The target is a CCA-adding enzyme C-terminal domain-containing protein from Peptoniphilus duerdenii.

Target sequence: MFEEDVAEKIASDECFSLKDLKIDGYDVMNAGIPQWKFVEQILDDILEMVLDGKIKNEKEELIKVAVKMKNNV

Starting nanobody, numbered sequentially along the chain: QVQLQESGGGLVEAGGSLRLSCLGSGLTFSTYYMGWFRQAPGKEREFVASINPDGDITNYADSVKGRFTISRDNAKNTVYLQMSSLKPEDTAVYYCAGMDGNVKSVWGQGTQVTVSS

Backbone model:
């Protein structure tokens, strides 16, 4: 069960950590977040959504999510 | 290894102007998103302005829009904050900060700006 993360293959079988995301800290900062202390939290939350299969690990989709999260911080 | 040093703070009358400078050393300055933050006594540190590595994307806190201008000179490893129309509520310690795409941040020690009425 845990050995290969098979359940995550459908959502994104190439994304397991922050370095696998198609966006990075520059993309979050470009979205205009004023509190830089939340940049890593936004990336972590986006990674969790990708791992849960809620969103795709695709740059345009992830940027849209980051913009929405900026408005909630 | 990476260090930021602010300068240009001081005492200024309300309505006056001041330019802060931030020199980066020991880093590839042109790869950093740079910013200015400030902290007044008893308050949390707050965002003032940011500028992307290329210098073509800037952001400002609503409280300083139209009065402050951030700029950078990558050849000199320096970021600036031009402050105009200063108000007593701008009184704070101003910090220069940088952040790269891996969310690794660096901070200066701060420079005091005091705006008297």
């Amino acid at each position: 069960m845990f050995e290969e993360d098979v359940a995550e293959k459908i959502a994104s079988d190439e994304c397991f950590s922050l370095k696998d995301l198609k966006i990075d800290g520059y993309d979050v900062m470009n979205a205009g977040i004023p509190q830089w202390k939340f940049v890593e939290q936004i990336l972590d939350d986006i990674l969790e959504m990708v791992l849960d299969g809620k969103i795709k690990n695709e740059k345009e989709e992830l940027i849209k999510v980051a913009v929405k999260m900026k408005n909630n911080v | 290894q990476v260090q930021l040093q602010e300068s240009g703070g001081g005492l200024v009358e309300a309505g006056g102007s001041l330019r802060l400078s931030c020199l980066g050393s020991g880093l590839t300055f042109s790869t950093y998103y740079m910013g200015w933050f400030r902290q007044a006594p008893g308050k949390e540190r707050e965002f003032v302005a940011s500028i992307n590595p290329d210098g073509d994307i800037t952001n400002y806190a609503d409280s300083v829009k139209g009065r402050f201008t951030i700029s950078r000179d990558n050849a000199k490893n320096t970021v600036y904050l031009q402050m105009s129309s200063l108000k007593p509520e701008d009184t704070a310690v101003y910090y220069c900060a940088g952040m790269d795409g891996n969310v690794k941040s660096v901070w200066g020690q701060g420079t005091q700006v005091t705006v008297s009425s």

Every structure and outcome here is a computed prediction, and none rests on a binding measurement.

## Round 1: T31I

The first swap is T31I in the binder's CDR1, where T31 makes a backbone hydrogen bond to target Y26. The modelled interface is essentially unchanged, and the starting design remains the baseline. I31 keeps the bond, as a main-chain interaction often survives a change of side chain.

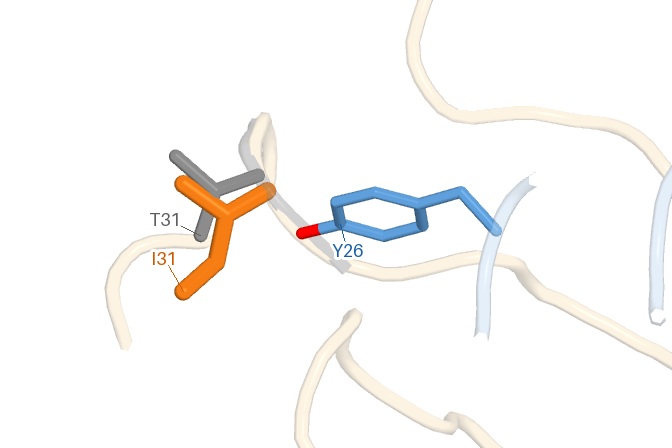
T31I beside target Y26, with the old side chain gray, the new one orange and target residues blue. Each close-up shows one of several predicted models, with close polar atoms joined by dashes; the discussion ignores those that don't recur across predictions.

## Round 2: G101R

G101R alters CDR3, where the glycine backbone hydrogen-bonds to target Y26 and to the backbone of target G25. Predicted binding holds about level, so the baseline stays. R101 keeps the G25 bond, lies against target D24 and Y26, and forms a salt bridge with D24, while binder Y33 also meets Y26. These gains may be offset by the lost Y26 hydrogen bond and the cost of replacing a flexible glycine.

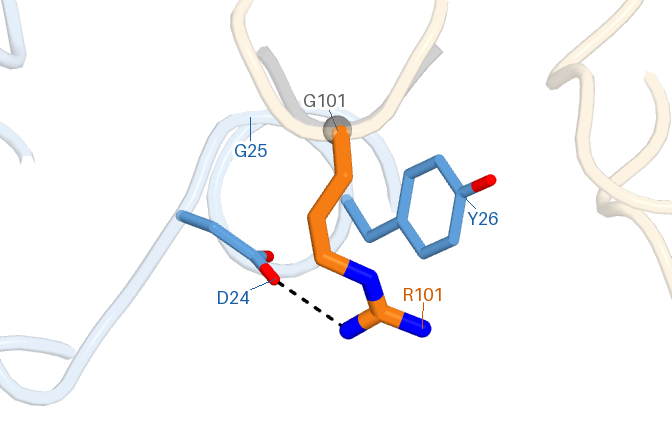
G101R with target D24, G25 and Y26.

## Round 3: Y33T

Y33T shrinks a CDR1 residue that rests on target M29, N30 and W36 and hydrogen-bonds to N30. The swap is predicted to strengthen binding and joins the baseline.

T33 retains M29 and W36 but lets go of N30. CDR2 takes over there: binder I57 contacts N30, and binder N59 hydrogen-bonds to its backbone and touches target G32. Removing the bulky ring probably lets CDR2 settle closer to the target.

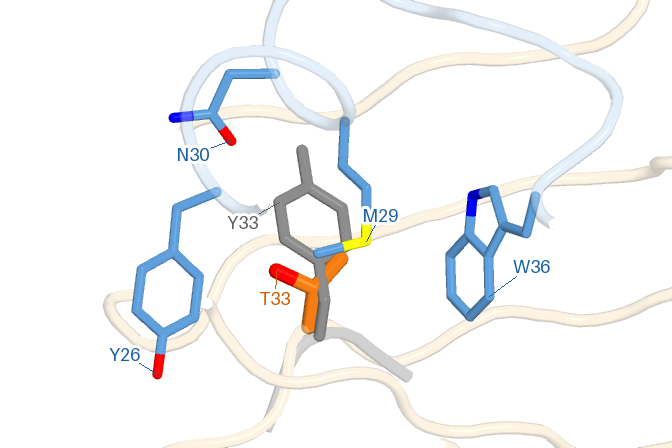
Y33T with target Y26, M29, N30 and W36.

## Round 4: T31W and G101T

T31W and G101T replace two residues that hydrogen-bond through their backbones, to target Y26 and G25 respectively. The modelled interface deteriorates sharply, and the pair is dropped. No reliable binding pose emerges. A large indole or a branched threonine could crowd this edge of the site, but their effects cannot be separated.

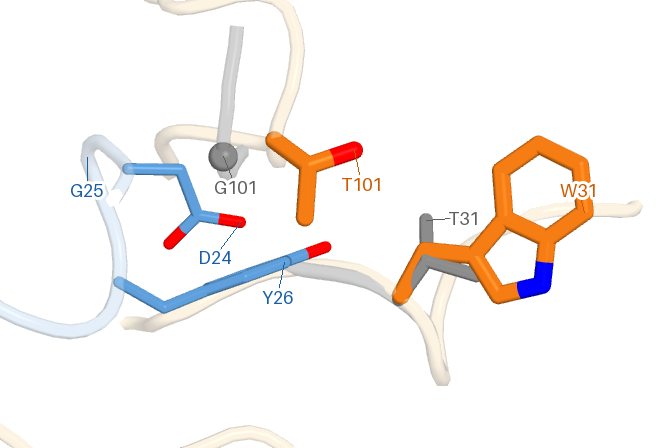
G101T and T31W laid onto the earlier design's pose, with target D24, G25 and Y26.

## Round 5: Y32L

Y32L changes a CDR1 residue with no consistent target contact. The modelled interface improves, and L32 is carried forward. The leucine makes no consistent contact either, so the contacts do not explain the gain. An effect on the shape of CDR1 is one possibility.

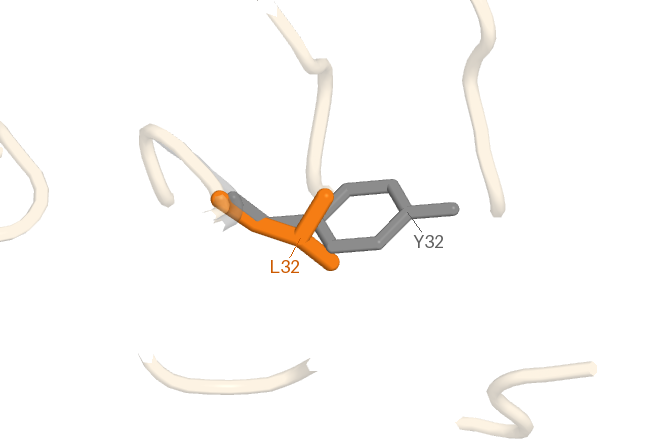
Y32L, with no target residue near enough to be drawn.

## Round 6: T31I

T31I returns, now next to binder L32, at the position whose backbone bonds to target Y26. It is predicted neither to boost nor to diminish binding, and T31 stays. The same bond persists, and the more hydrophobic side chain finds no new partner.

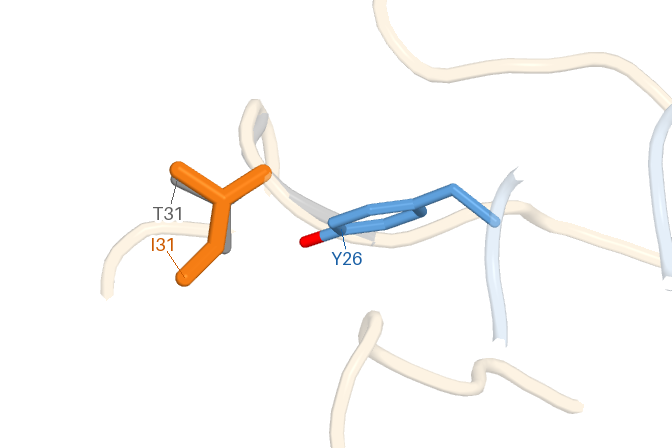
T31I next to target Y26.

## Round 7: G101K

G101K puts lysine in place of the glycine that pairs with the backbone of target G25. This is predicted to weaken binding, so the baseline keeps glycine. K101 preserves the bond and reaches target D24 and Y26, but lacks the salt bridge arginine made in an earlier background. It may pay the cost of replacing glycine with less in return.

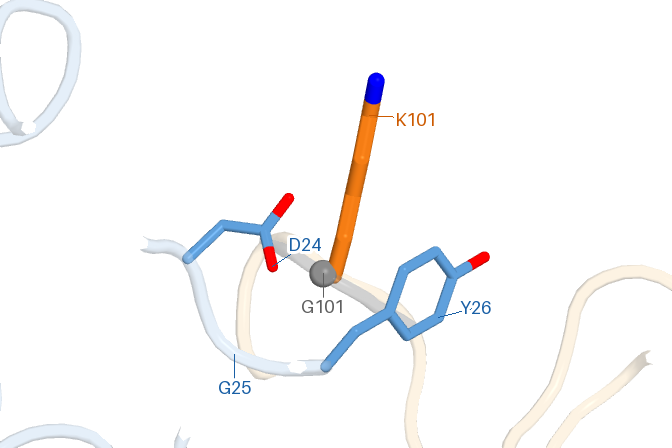
G101K with target D24, G25 and Y26.

## Round 8: G101P

G101P places proline at the same backbone link to target G25. Predicted binding is greatly diminished, and the swap is discarded. The complex cannot be modelled with confidence. Proline has no amide hydrogen to donate and restricts the backbone, and either feature could disrupt the pairing with G25.

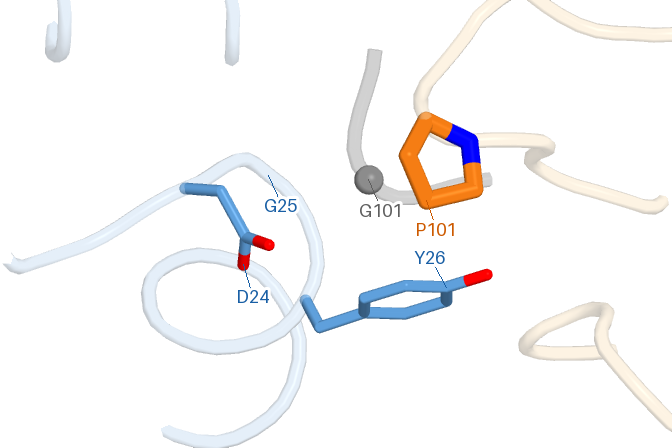
G101P laid onto the earlier design's pose, with target D24, G25 and Y26.

## Round 9: M99V

M99V shortens a CDR3 side chain that nestles among target M29, W36 and V39. The modelled interface deteriorates severely, so M99 is retained. The variant has no dependable pose. Valine is also hydrophobic, but it is short and branched, and probably cannot fill the space that a long, pliable methionine occupies.

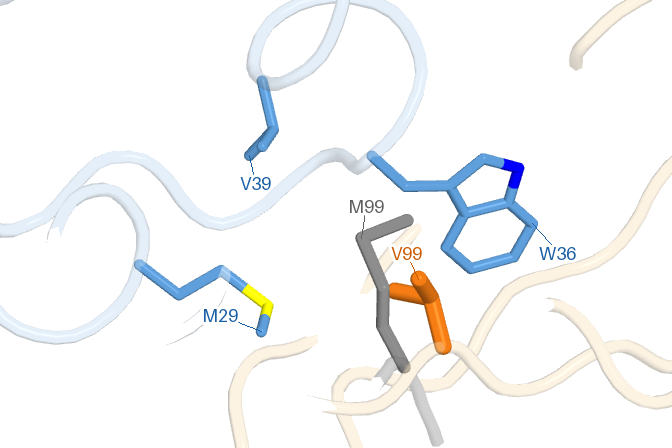
M99V with target M29, W36 and V39.

## Round 10: T31I and G101K

T31I and G101K are combined, at the backbone links to target Y26 and G25. Together they are predicted to weaken binding, and neither is kept. Both hydrogen bonds survive, and K101 again lies against target D24 and Y26. Since T31I alone is neutral on this baseline and G101K alone is unfavorable, lysine is the likely cause.

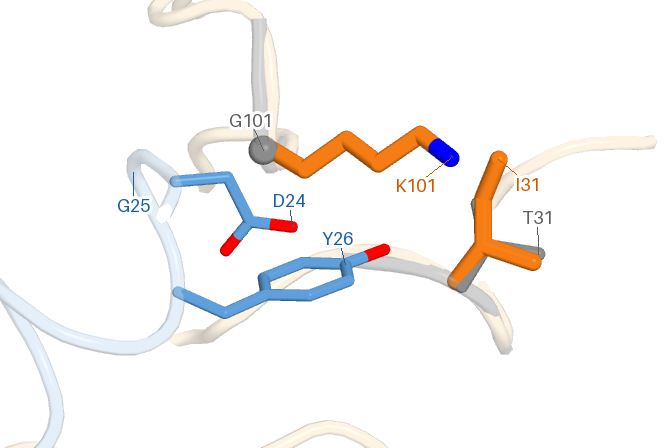
G101K and T31I with target D24, G25 and Y26.

## Round 11: G101L

G101L brings a hydrophobic side chain to the residue bonded to target G25. The swap is predicted to weaken binding greatly and is set aside. No trustworthy pose is found. Leucine may be awkward to fit beside the acidic target D24, whereas the slender, positively charged arginine and lysine at least preserve a pose when introduced alone.

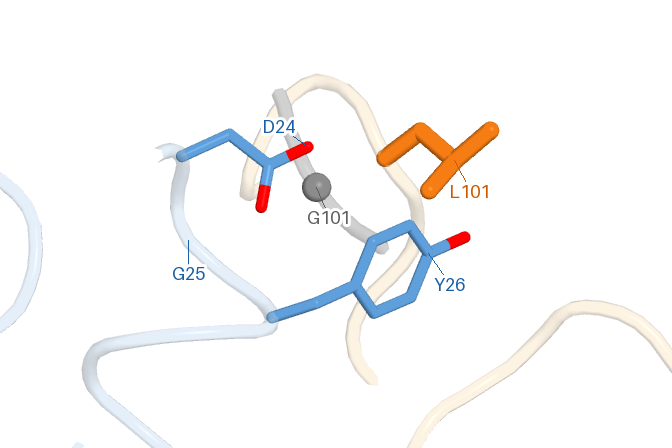
G101L laid onto the earlier design's pose, with target D24, G25 and Y26.

## Round 12: I57V

I57V trims one carbon from a CDR2 residue that leans on target N30. The modelled interface is about as good as before, and the baseline keeps I57. V57 still touches N30, and binder D100 picks up a contact with target Y26. The extra carbon appears to matter little.

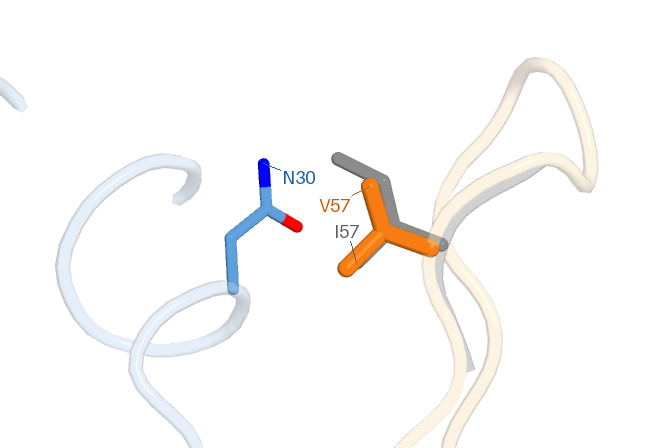
I57V beside target N30.

## Round 13: S50G

S50G removes a small CDR2 side chain that only grazes target M29 and W36. A large loss of binding is predicted, and serine stays. The model no longer settles on a credible pose. Such faint contacts hardly explain the loss, so serine may instead support the binder's own structure or fill a snug space.

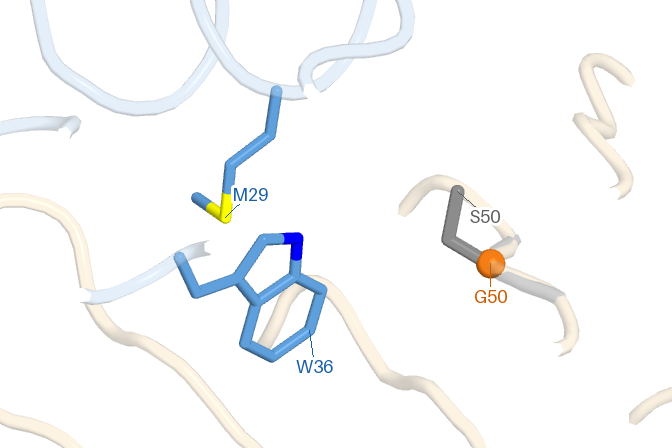
S50G laid onto the earlier design's pose, with target M29 and W36.

## Round 14: N59L and G101K

N59L is paired with G101K. In CDR2, N59 hydrogen-bonds to the backbone of target N30 and touches target G32, while G101 bonds to target G25. The modelled interface deteriorates drastically, and the baseline stands. The pose is too uncertain to read contacts from. G101K is already unfavorable alone, so this round cannot show how leucine would fare without it.

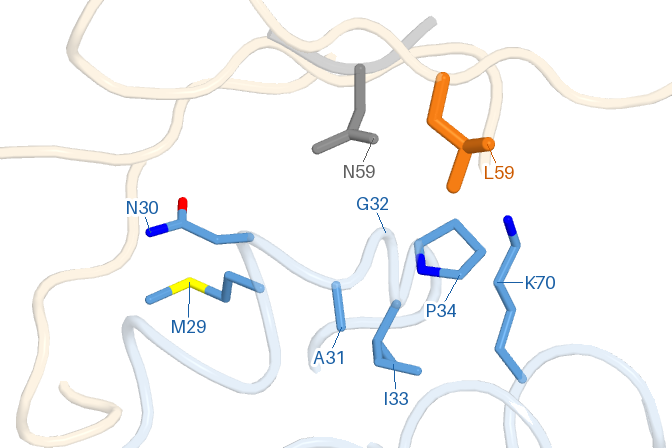
N59L with target M29, N30, A31, G32, I33, P34 and K70.

## Round 15: N52S and N59L

N52S and N59L both alter CDR2. N52 just brushes target N30, while N59 bonds to that residue's backbone and touches target G32. The pair is predicted to boost binding, and both swaps enter the baseline.

S52 remains at the fringe of N30. L59 gives up the hydrogen bond and the G32 contact to rest against N30, and binder D100 now meets target Y26. CDR2 may fit better this way, but neither swap is tested alone, so the credit belongs to the pair.

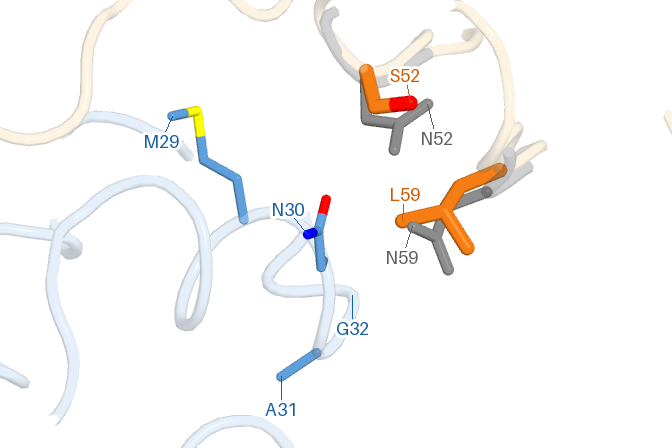
N59L and N52S with target M29, N30, A31 and G32.

## Round 16: L59F

L59F enlarges the side chain resting against target N30. Predicted binding weakens, so leucine is kept. F59 spreads across target N30, A31 and G32, but elsewhere binder R45 loses its backbone hydrogen bond to target Q35, and binder D100 leaves target Y26. The ring may shift the whole binder, gaining local contact at the expense of distant ones.

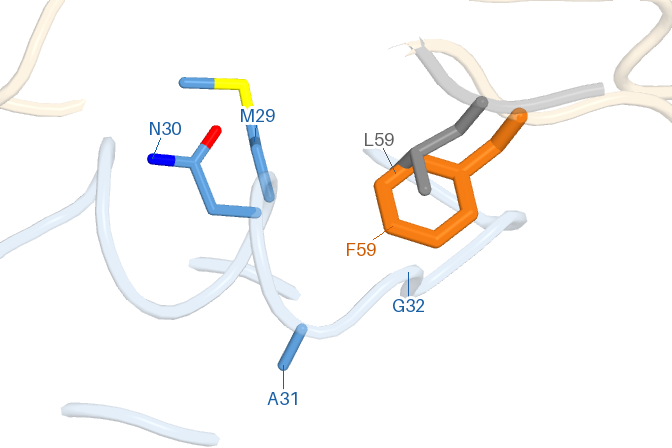
L59F with target M29, N30, A31 and G32.

## Round 17: L59N and G101K

L59N restores asparagine where leucine contacts target N30, and G101K accompanies it at the link to target G25. The modelled interface deteriorates markedly, and both are rejected.

N59 regains its bond to the N30 backbone and its contact with target G32. K101 keeps the G25 bond and touches target D24 and Y26, while binder D100 loses Y26. Lysine probably contributes to the decline, and undoing part of the favorable CDR2 pair may add to it.

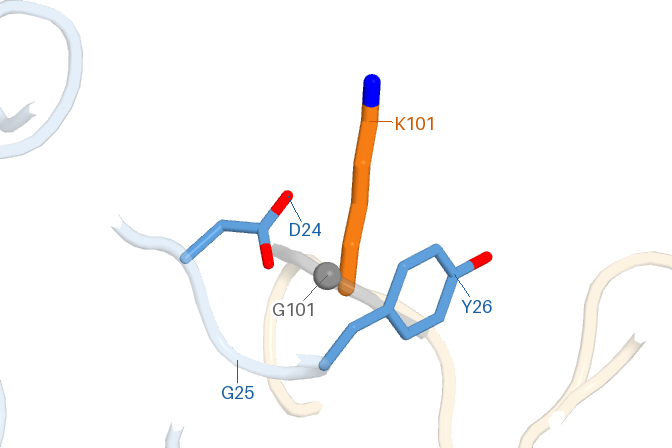
G101K with target D24, G25 and Y26.

## Round 18: S50L and G101L

S50L and G101L introduce two leucines, one for a serine that skims target W36 and one for the glycine bonded to target G25. They are predicted to diminish binding severely, leaving the baseline as it is. No convincing pose remains. G101L alone had a similar effect earlier, so little can be concluded about L50.

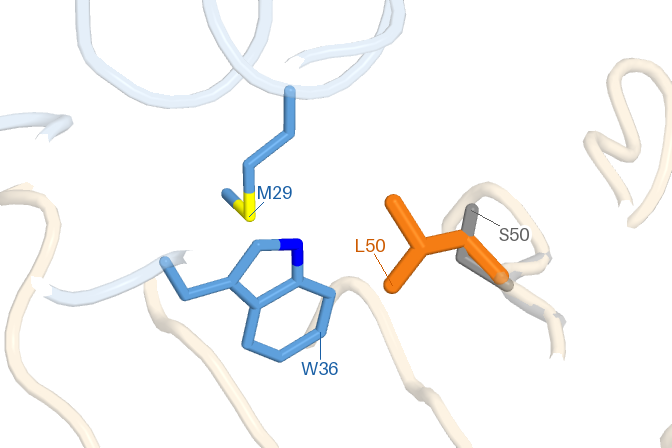
S50L laid onto the earlier design's pose, with target M29 and W36.

## Round 19: T31I

T31I is tried with the revised CDR2, at the residue whose backbone bonds to target Y26. There is no appreciable change in predicted binding, and threonine stays. I31 maintains the bond, although binder D100 loses its contact with Y26, which suggests that this contact counts for little by itself.

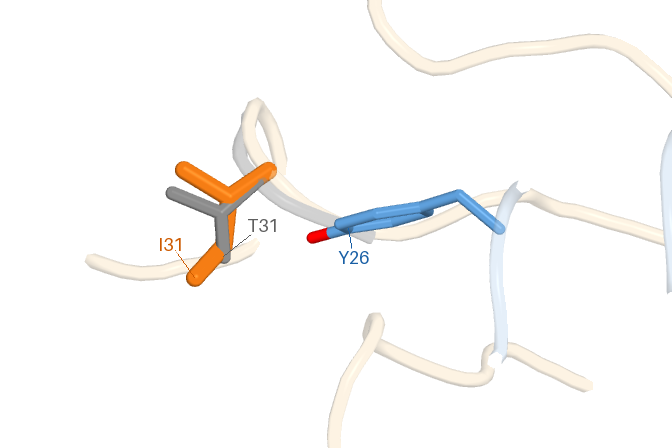
T31I alongside target Y26.

## What the target wants

The best design carries Y32L, Y33T, N52S and N59L. Its interface is modelled with confidence, and it is predicted to bind far more strongly than the starting nanobody.

Final sequence: QVQLQESGGGLVEAGGSLRLSCLGSGLTFSTLTMGWFRQAPGKEREFVASISPDGDITLYADSVKGRFTISRDNAKNTVYLQMSSLKPEDTAVYYCAGMDGNVKSVWGQGTQVTVSS

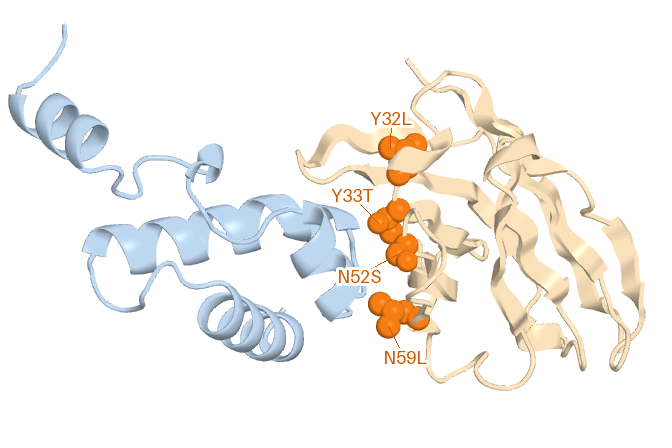
The whole final complex, with the target pale blue, the binder pale orange and the side chains that differ from the start as orange spheres.

The predictions favor close hydrophobic packing on the helical patch formed by target M29, W36 and V39. Binder M99 touches all three, and its length seems to matter. Binder T33, F37 and A97 also meet W36, with the small threonine preferred to tyrosine at 33. Around this core, binder F47 covers target P34, V103 meets target V39 and E40, and R45 bonds to target Q35.

Near target N30, the predictions favor moderately sized aliphatic side chains on the binder: isoleucine or valine at 57, and leucine at 59 together with serine at 52. Leucine is also preferred to tyrosine at binder position 32, despite making no consistent contact.

At target G25 and Y26, backbone hydrogen bonds from binder positions 101 and 31 hold the edge of the site, with binder P53 and D100 lying against Y26. Position 31 accepts threonine or isoleucine. Position 101 is best left as glycine, which only arginine matches, and only as tested in the starting design. The predictions argue against lysine, leucine or proline at binder position 101, valine at 99, glycine at 50 and phenylalanine at 59.